Designing a minibinder for a MarR family regulator

The target is a DNA-binding transcriptional regulator of the MarR family, from Erysipelotrichales. Its site is mostly helical, mixing methionines and aromatic residues with polar and charged side chains. The binder, an 89-residue miniprotein, meets it mainly through its first helix.

Target sequence: MEKISFDDVEKMINNFQSLHKTMHYMMMEKTEKFNISPDQTRLLFILQNHQNINQNALAKKLNITKATLSVRLQRLEKLGYLTKTQDKNDKRNYILNITETGEVFIETAIRIMKEKTLIMFEGVSKEQIAIINDVIDIMKNNIKKCKGEE

Starting binder: NDDDDFSSGSLYVRLYFTLASIIRYFYLAKFIPLSQNPKSTKKELIEVLEEIFEGREDLKKEEKSLIKAIKESDGDYSKVVKRVKDFAQ

Predicted complex (target, then binder):
Amino acid sequence: MEKISFDDVEKMINNFQSLHKTMHYMMMEKTEKFNISPDQTRLLFILQNHQNINQNALAKKLNITKATLSVRLQRLEKLGYLTKTQDKNDKRNYILNITETGEVFIETAIRIMKEKTLIMFEGVSKEQIAIINDVIDIMKNNIKKCKGEE
Amino acid sequence: NDDDDFSSGSLYVRLYFTLASIIRYFYLAKFIPLSQNPKSTKKELIEVLEEIFEGREDLKKEEKSLIKAIKESDGDYSKVVKRVKDFAQ
Repeated sequence: MEKISFDDVEKMINNFQSLHKTMHYMMMEKTEKFNISPDQTRLLFILQNHQNINQNALAKKLNITKATLSVRLQRLEKLGYLTKTQDKNDKRNYILNITETGEVFIETAIRIMKEKTLIMFEGVSKEQIAIINDVIDIMKNNIKKCKGEE
Repeated sequence: NDDDDFSSGSLYVRLYFTLASIIRYFYLAKFIPLSQNPKSTKKELIEVLEEIFEGREDLKKEEKSLIKAIKESDGDYSKVVKRVKDFAQ
């Protein structure tokens, strides 16, 4: 069995990047008329499932700083997809709510993304998925051995 | 199970951001040693930084601010690295 080279790993990363770019352009093509990014779409999905979440709680859930989250929320608020109301119990915090316009966008995005998911996996077999999962398991086990050596 | 709360459409978004994380960590892992190497040029650092932020139209202002910080640095990039980690998540 021939050893994996660094060039093999870089090629794998470049292929992930190529797939990600392809997914990005396809998503933007279908949502261009809404002027909303993939990051903003993700935030609206989370808000739909966590009604009345405060901004601090959302930042913790996403594992990002409040400053980073604030930047992302400003664009959504400006576009009319969410509102902020000051938390009565903590004036330095905000309660976040998705608007009716944001709800309509989410419903549209869900339908489009279902279609794109089906297209993306056309011709991909269960065997191919199992191989990917097995490779990931091998990599996870190798990392566990390295952690144990510390 | 969160799978019922995330339809097939959410799987697309989940994969999209999973790939974004993998790519970002790879380029961050290139950026850190490059920033600590005294032979590295500011141009080399900026090129890797641009890969970290590629496709992040929502972070264009932050990317420009980081590029400016690299250009203005005296060669100690520790503060830039901290900012890159924070914005790249």

Every structure and outcome here is a computer prediction based on a model's assessment of the interface, and none is measured. Each variant is built from and compared with the reference, the best design so far.

What does R56→L do to a binder loop arginine that forms a salt bridge with target D39 and lies near target R72? The ranking hardly moves, and the reference stays. Leucine only grazes D39, so losing the attraction may be offset by relieving repulsion from R72.

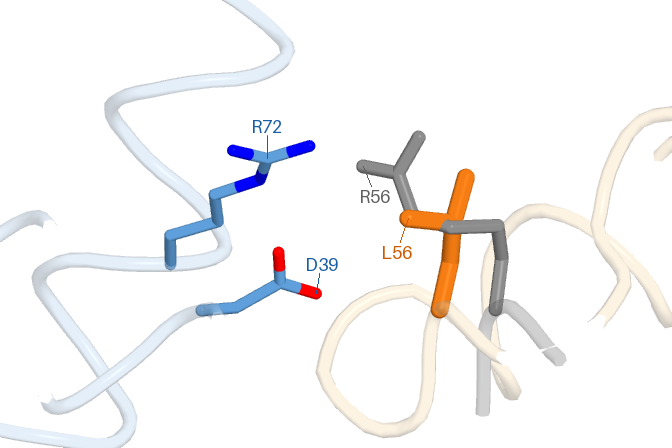
R56→L with target D39 and R72, showing the old side chain in gray, the new in orange and target residues in blue. Throughout, dashed lines are the polar contacts of just the one model drawn; only those that persist from model to model count as bonds in the text.

How does Y27→F fare in helix 1, where the tyrosine rests against target Q17 and hydrogen-bonds to it? Predicted affinity is about the same. Phenylalanine keeps the packing, while the bonds to Q17 from this position and binder E51 disappear, suggesting that neither is essential.

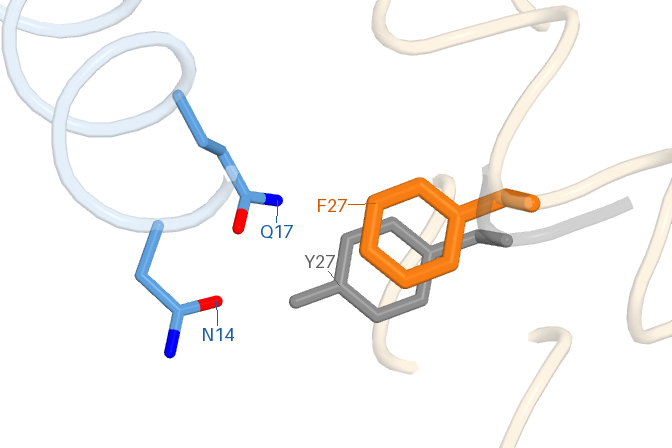
Y27→F beside target N14 and Q17.

What follows from V13→F, at a helix 1 valine touching target F45 and M113? It brings a predicted gain and becomes the reference. The ring keeps those partners and also reaches target M27, T41 and A109, probably filling a largely hydrophobic space that valine leaves open.

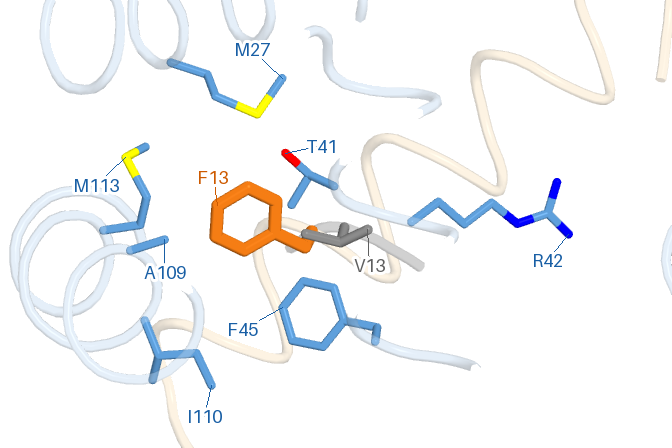
V13→F among target M27, T41, R42, F45, A109, I110 and M113.

What about L15→E/I22→A/D86→R? In helix 1, L15 contacts target M23 and M120, and I22 brushes target F16; in helix 4, D86 hydrogen-bonds to target T65 and T68. The variant ranks far worse and cannot be placed reliably on the target. Charge among the methionines or the loss of aspartate's bonds could be responsible, but the edits cannot be separated.

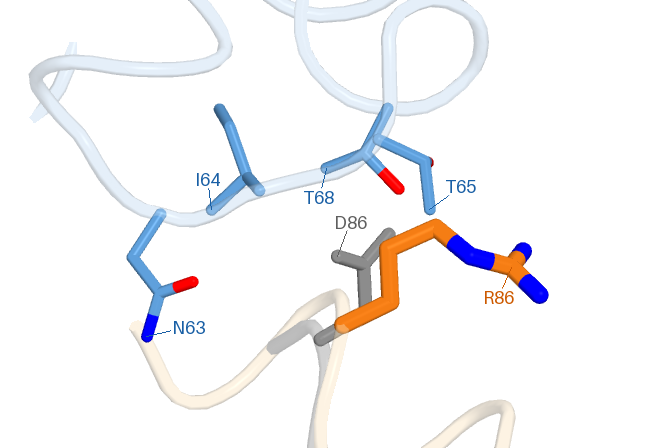
D86→R near target N63, I64, T65 and T68, with the variant superimposed on the earlier pose.

How does the design respond to R24→Y, at a helix 1 arginine that now pairs with target D39? The edit is predicted to weaken binding. Tyrosine finds no lasting partner, and the missing salt bridge is a likely cause, though hydrogen bonds elsewhere also disappear.

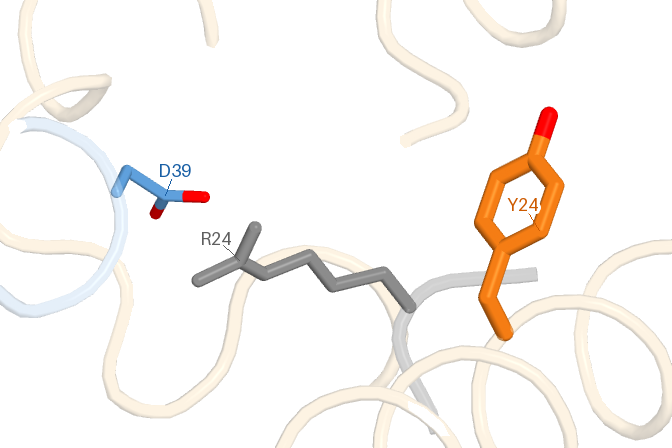
R24→Y beside target D39.

What happens with Y12→D? This helix 1 tyrosine hydrogen-bonds to the backbone of target M23 and lies among target M23, M27, M113, K116, T117 and M120. Predicted affinity is lower. The binder shifts, and aspartate contacts only T117, bonding to its backbone. A short, charged side chain seems poorly suited to this methionine-rich surface.

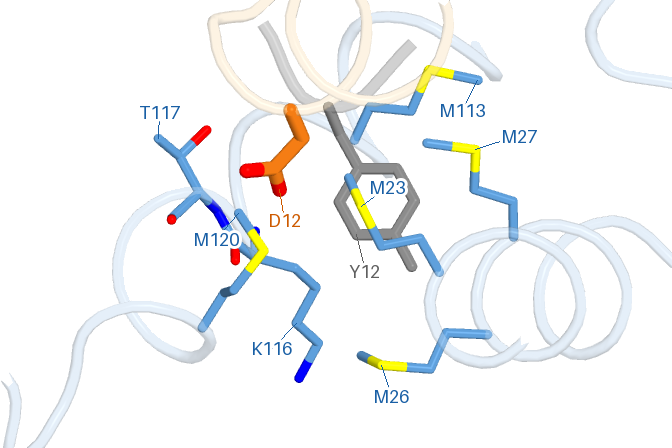
Y12→D among target M23, M26, M27, M113, K116, T117 and M120.

Where does S7→A/Y27→I/E51→K land? Binder S7, in helix 1, has no regular target partner, while Y27 and helix 2 residue E51 both hydrogen-bond to target Q17. The result is a large predicted loss. Isoleucine scarcely reaches Q17, and neither alanine nor lysine holds a contact. Since Y27→F shed the same bonds harmlessly, lost ring packing or the charge reversal is more plausible as a cause, though no edit is isolated.

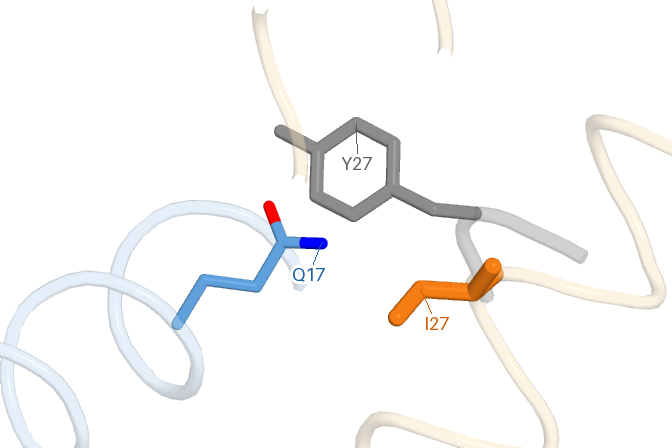
Y27→I beside target Q17.

What does Y12→F do at the tyrosine that sits among the target's methionines and bonds to the backbone of target M23? The variant ranks about level with the reference. Phenylalanine lacks that bond but still lies against target M23, M27 and M113, which suggests the ring matters more than the hydroxyl.

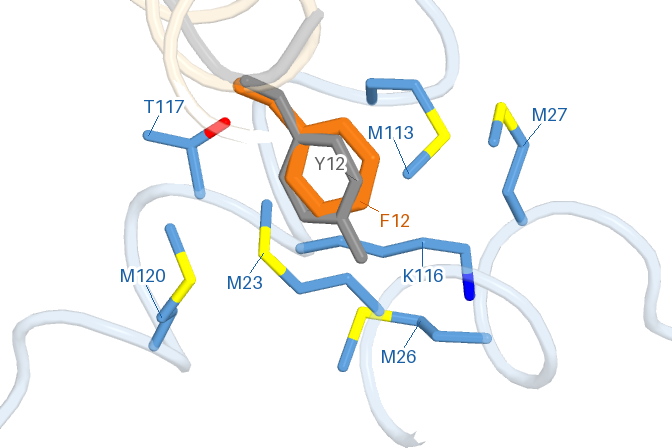
Y12→F among target M23, M26, M27, M113, K116, T117 and M120.

How does L15→S/D58→A/D86→A compare? Binder L15 touches target M23 and M120, loop residue D58 hydrogen-bonds to target S37, and D86 bonds to target T65 and T68. Predicted affinity is much lower. The pose shifts, leaving S15 and A58 with only glancing contacts and A86 with nothing steady. Losing hydrophobic packing and polar anchors together probably explains this, but each edit's share is unknown.

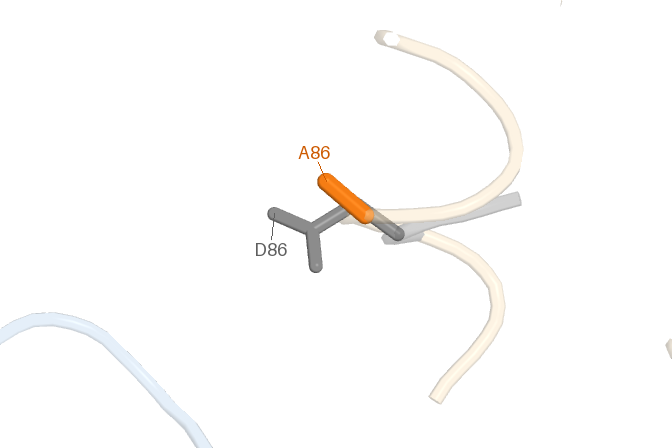
D86→A, with the old binder superimposed on the new pose.

What comes of G55→A, at a loop glycine that just skims target H24? There is essentially no predicted change. Alanine rests on H24 and forms a hydrogen bond to it through its own backbone, but the added surface may be too small to matter.

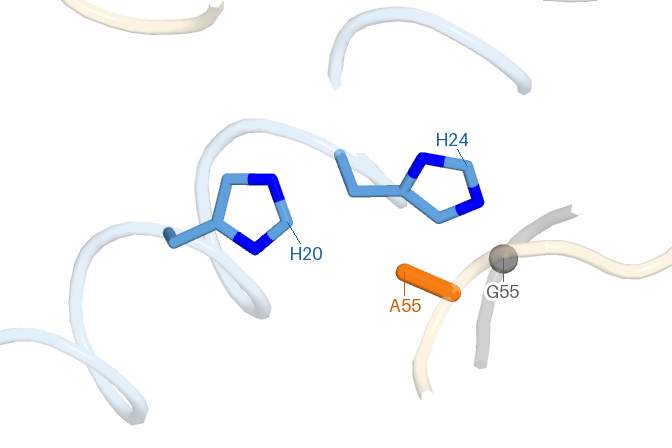
G55→A near target H20 and H24.

And G55→F, at the same glycine beside target H24? This edit is expected to enhance affinity, and it joins V13→F in the reference. The ring lies across target H20, K21, H24 and Y25, probably burying surface that a methyl group cannot cover.

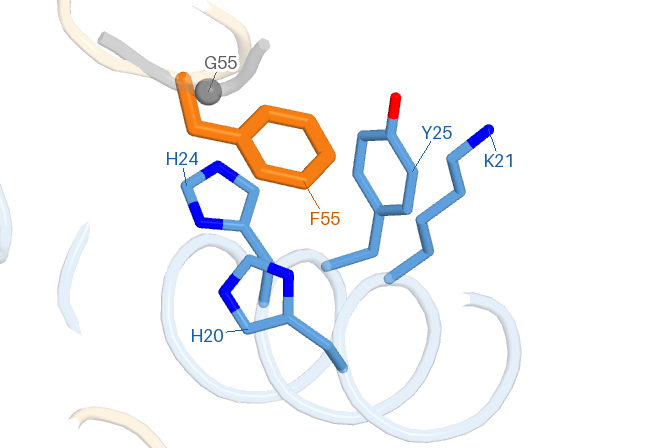
G55→F with target H20, K21, H24 and Y25.

What is the effect of R56→Y, at the loop arginine paired with target D39 and close to target R72? It ranks worse. Tyrosine contacts both residues but forms no salt bridge. Leucine gave up that bridge without cost in an earlier reference, so the ring's bulk may be the difficulty; the contacts do not settle it.

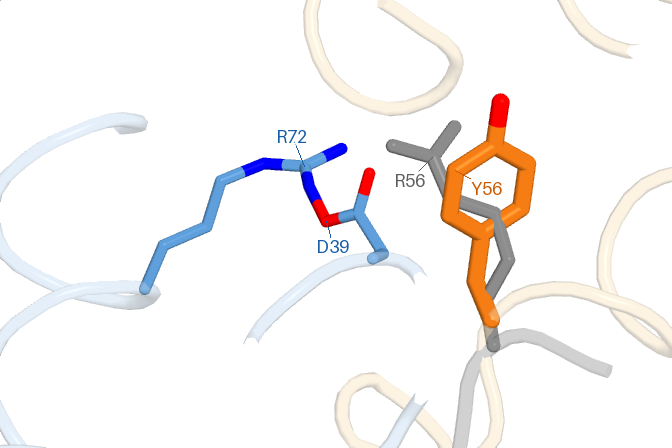
R56→Y with target D39 and R72.

How does Y27→H turn out, where tyrosine both packs against target Q17 and bonds to it? It is expected to reduce affinity. Histidine retains a hydrogen bond but loses the packing, the reverse of phenylalanine. Together, these variants suggest that contact from a larger, less polar ring is what counts here.

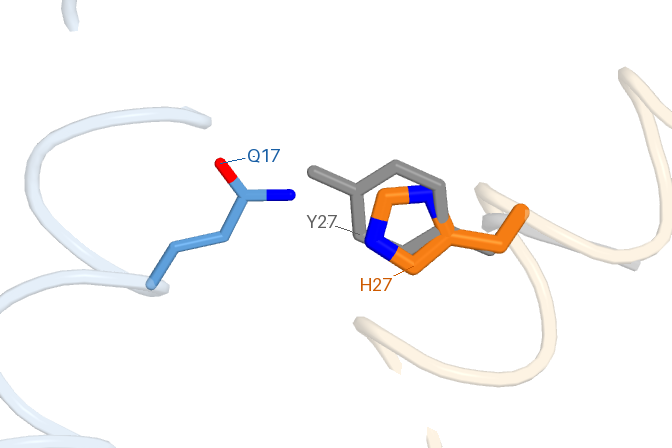
Y27→H beside target Q17.

What does D5→Y/F13→A/F26→R bring? Binder loop residue D5 forms a salt bridge with target K114, F13 nestles among target M27, F45, A109, I110 and M113, and helix 1 residue F26 touches target I13. The combination gives a predicted loss. Y5 meets target F45 and R26 bonds to target Q17, while A13 hardly reaches M113. Emptying the space around position 13 is a plausible cause, although the other edits also give up contacts.

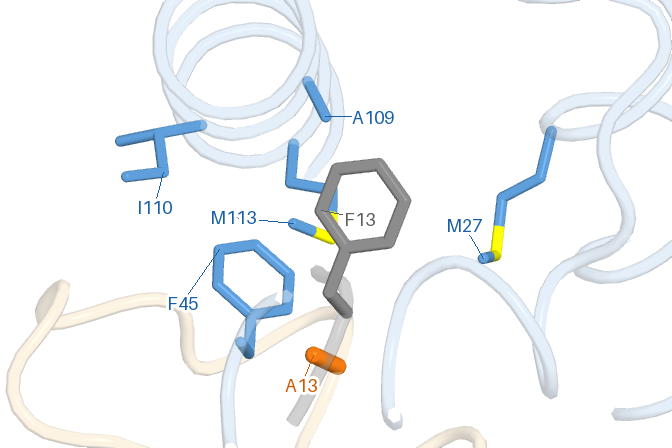
F13→A among target M27, F45, A109, I110 and M113.

What of F26→Y/L59→V/A88→M? Binder F26 lies on target I13, loop residue L59 brushes target V71 and R72, and A88 in helix 4 grazes R72. The variant is predicted to strengthen binding, and all three edits enter the reference. Tyrosine keeps I13 and adds a hydrogen bond to target E10, while V59 makes only faint contacts and M88 none that persist. The new bond is an appealing explanation, but no variant tests it alone.

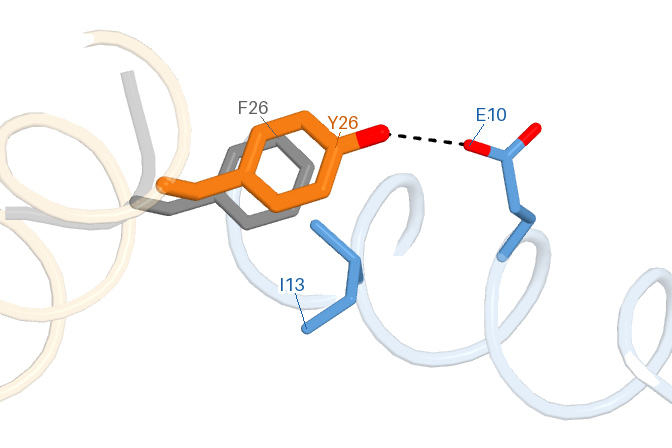
F26→Y with target E10 and I13.

How does F55→L fare, where the loop's ring covers target H20, K21, H24 and Y25? Predicted affinity is little changed, so phenylalanine stays. Leucine keeps all these partners except H20, suggesting that hydrophobic bulk serves here without an aromatic ring.

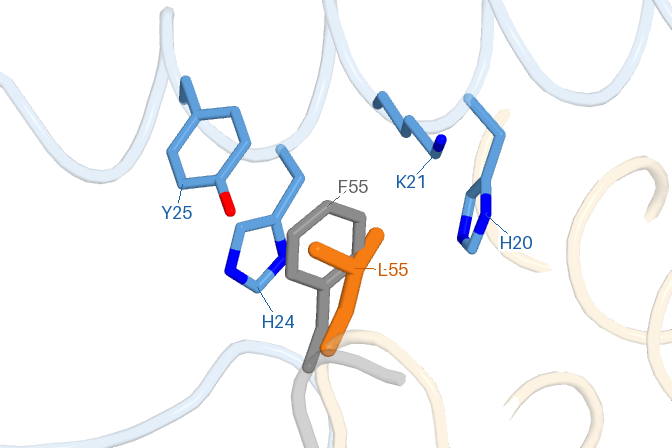
F55→L with target H20, K21, H24 and Y25.

What happens when Y12→F/F13→V/R24→Q alters helix 1? Binder Y12 sits among the target's methionines, F13 contacts target M27, T41, R42, F45 and M113, and R24 pairs with target D39. This variant ranks worse. F12 remains well packed, but V13 keeps only M113 and Q24 has no stable partner. Given the earlier single edits, positions 13 and 24 are the likelier sources of the loss.

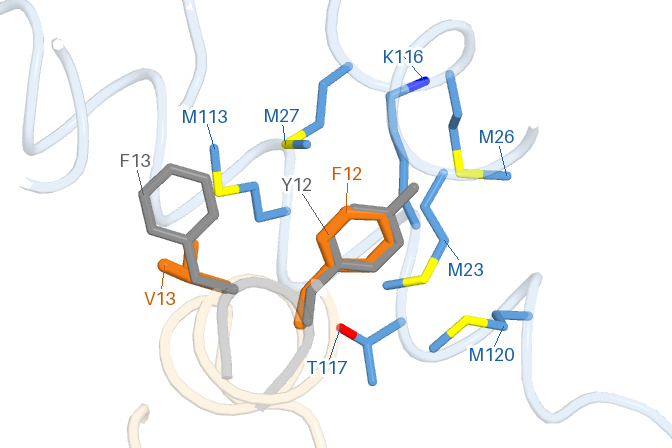
Y12→F and F13→V with target M23, M26, M27, M113, K116, T117 and M120.

What does D58→K do? This loop aspartate touches target S37 and Q40, lies near the like charge of target D39, and bonds through its backbone to target R75. The predicted loss is large, and no dependable bound arrangement emerges. Lysine might seem a match for D39, but target R72 and R75 could repel it; without a reliable structure, that remains a guess.

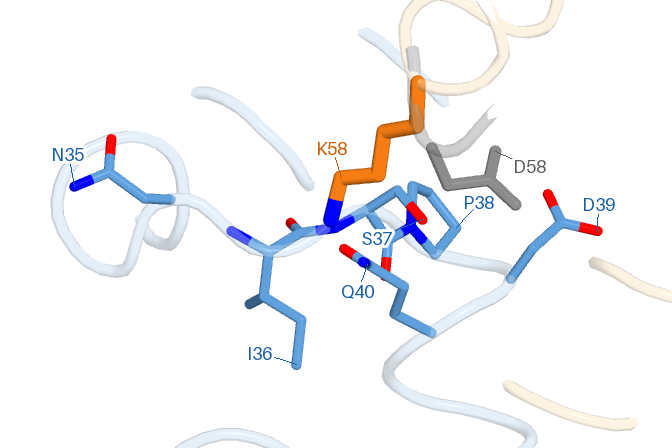
D58→K near target N35, I36, S37, P38, D39 and Q40, with the variant superimposed on the earlier pose.

How does D2→P compare, at a loop residue near the binder's N-terminus with no consistent target contact? It ranks about the same and is not kept. Proline finds no steady partner either, as expected of a position outside the interface.

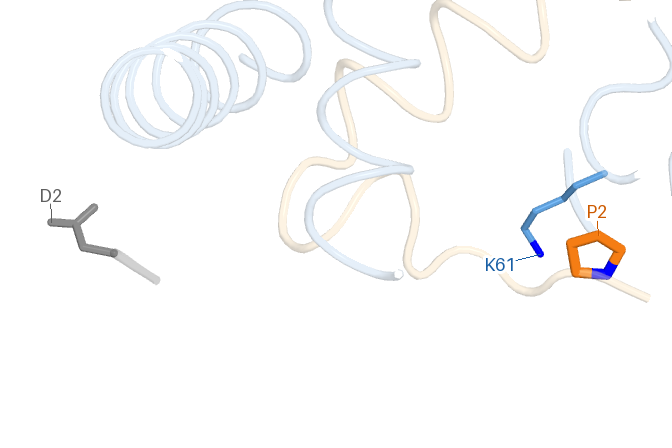
D2→P with target K61, with the old binder superimposed on the new pose.

The best design overall carries V13→F/F26→Y/G55→F/L59→V/A88→M. It ranks far better than the starting binder, and its interface is predicted with confidence.

Final binder: NDDDDFSSGSLYFRLYFTLASIIRYYYLAKFIPLSQNPKSTKKELIEVLEEIFEFREDVKKEEKSLIKAIKESDGDYSKVVKRVKDFMQ

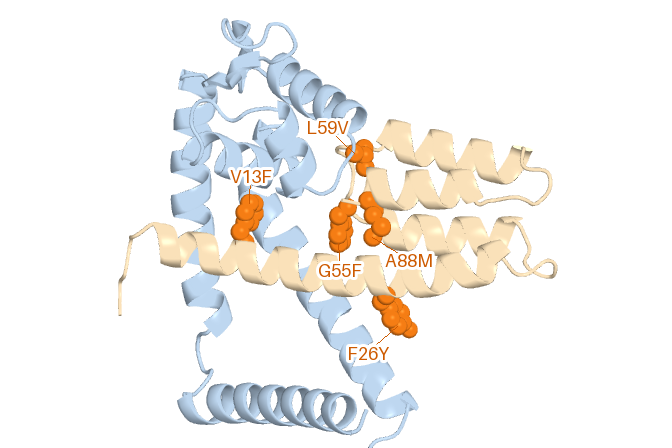
The final complex, with the target in pale blue, the binder in pale orange and side chains that differ from the start as orange spheres.

The predictions favor a binder whose first helix presents a broad hydrophobic face. Position 12 suits tyrosine or phenylalanine against target M23, M27 and M113, and position 13 favors phenylalanine over valine beside target F45. Binder L15, Y16, F17, L19 and I23 extend this face in the model, though none is tested alone. Position 27 suits tyrosine or phenylalanine against target Q17, and loop position 55 suits phenylalanine or leucine against target K21, H24 and Y25.

Around that core, the predictions favor arginine at 24, paired with target D39, and aspartate at 58, near target S37. Tyrosine at 26, facing target E10, and aspartate at 86, facing target T65 and T68, have support only from combined edits. The choices to avoid are aspartate at 12, a small side chain at 13, tyrosine at 24 or 56, histidine at 27, lysine at 58, and giving up the packing at 15 together with the hydrogen bonds at 86.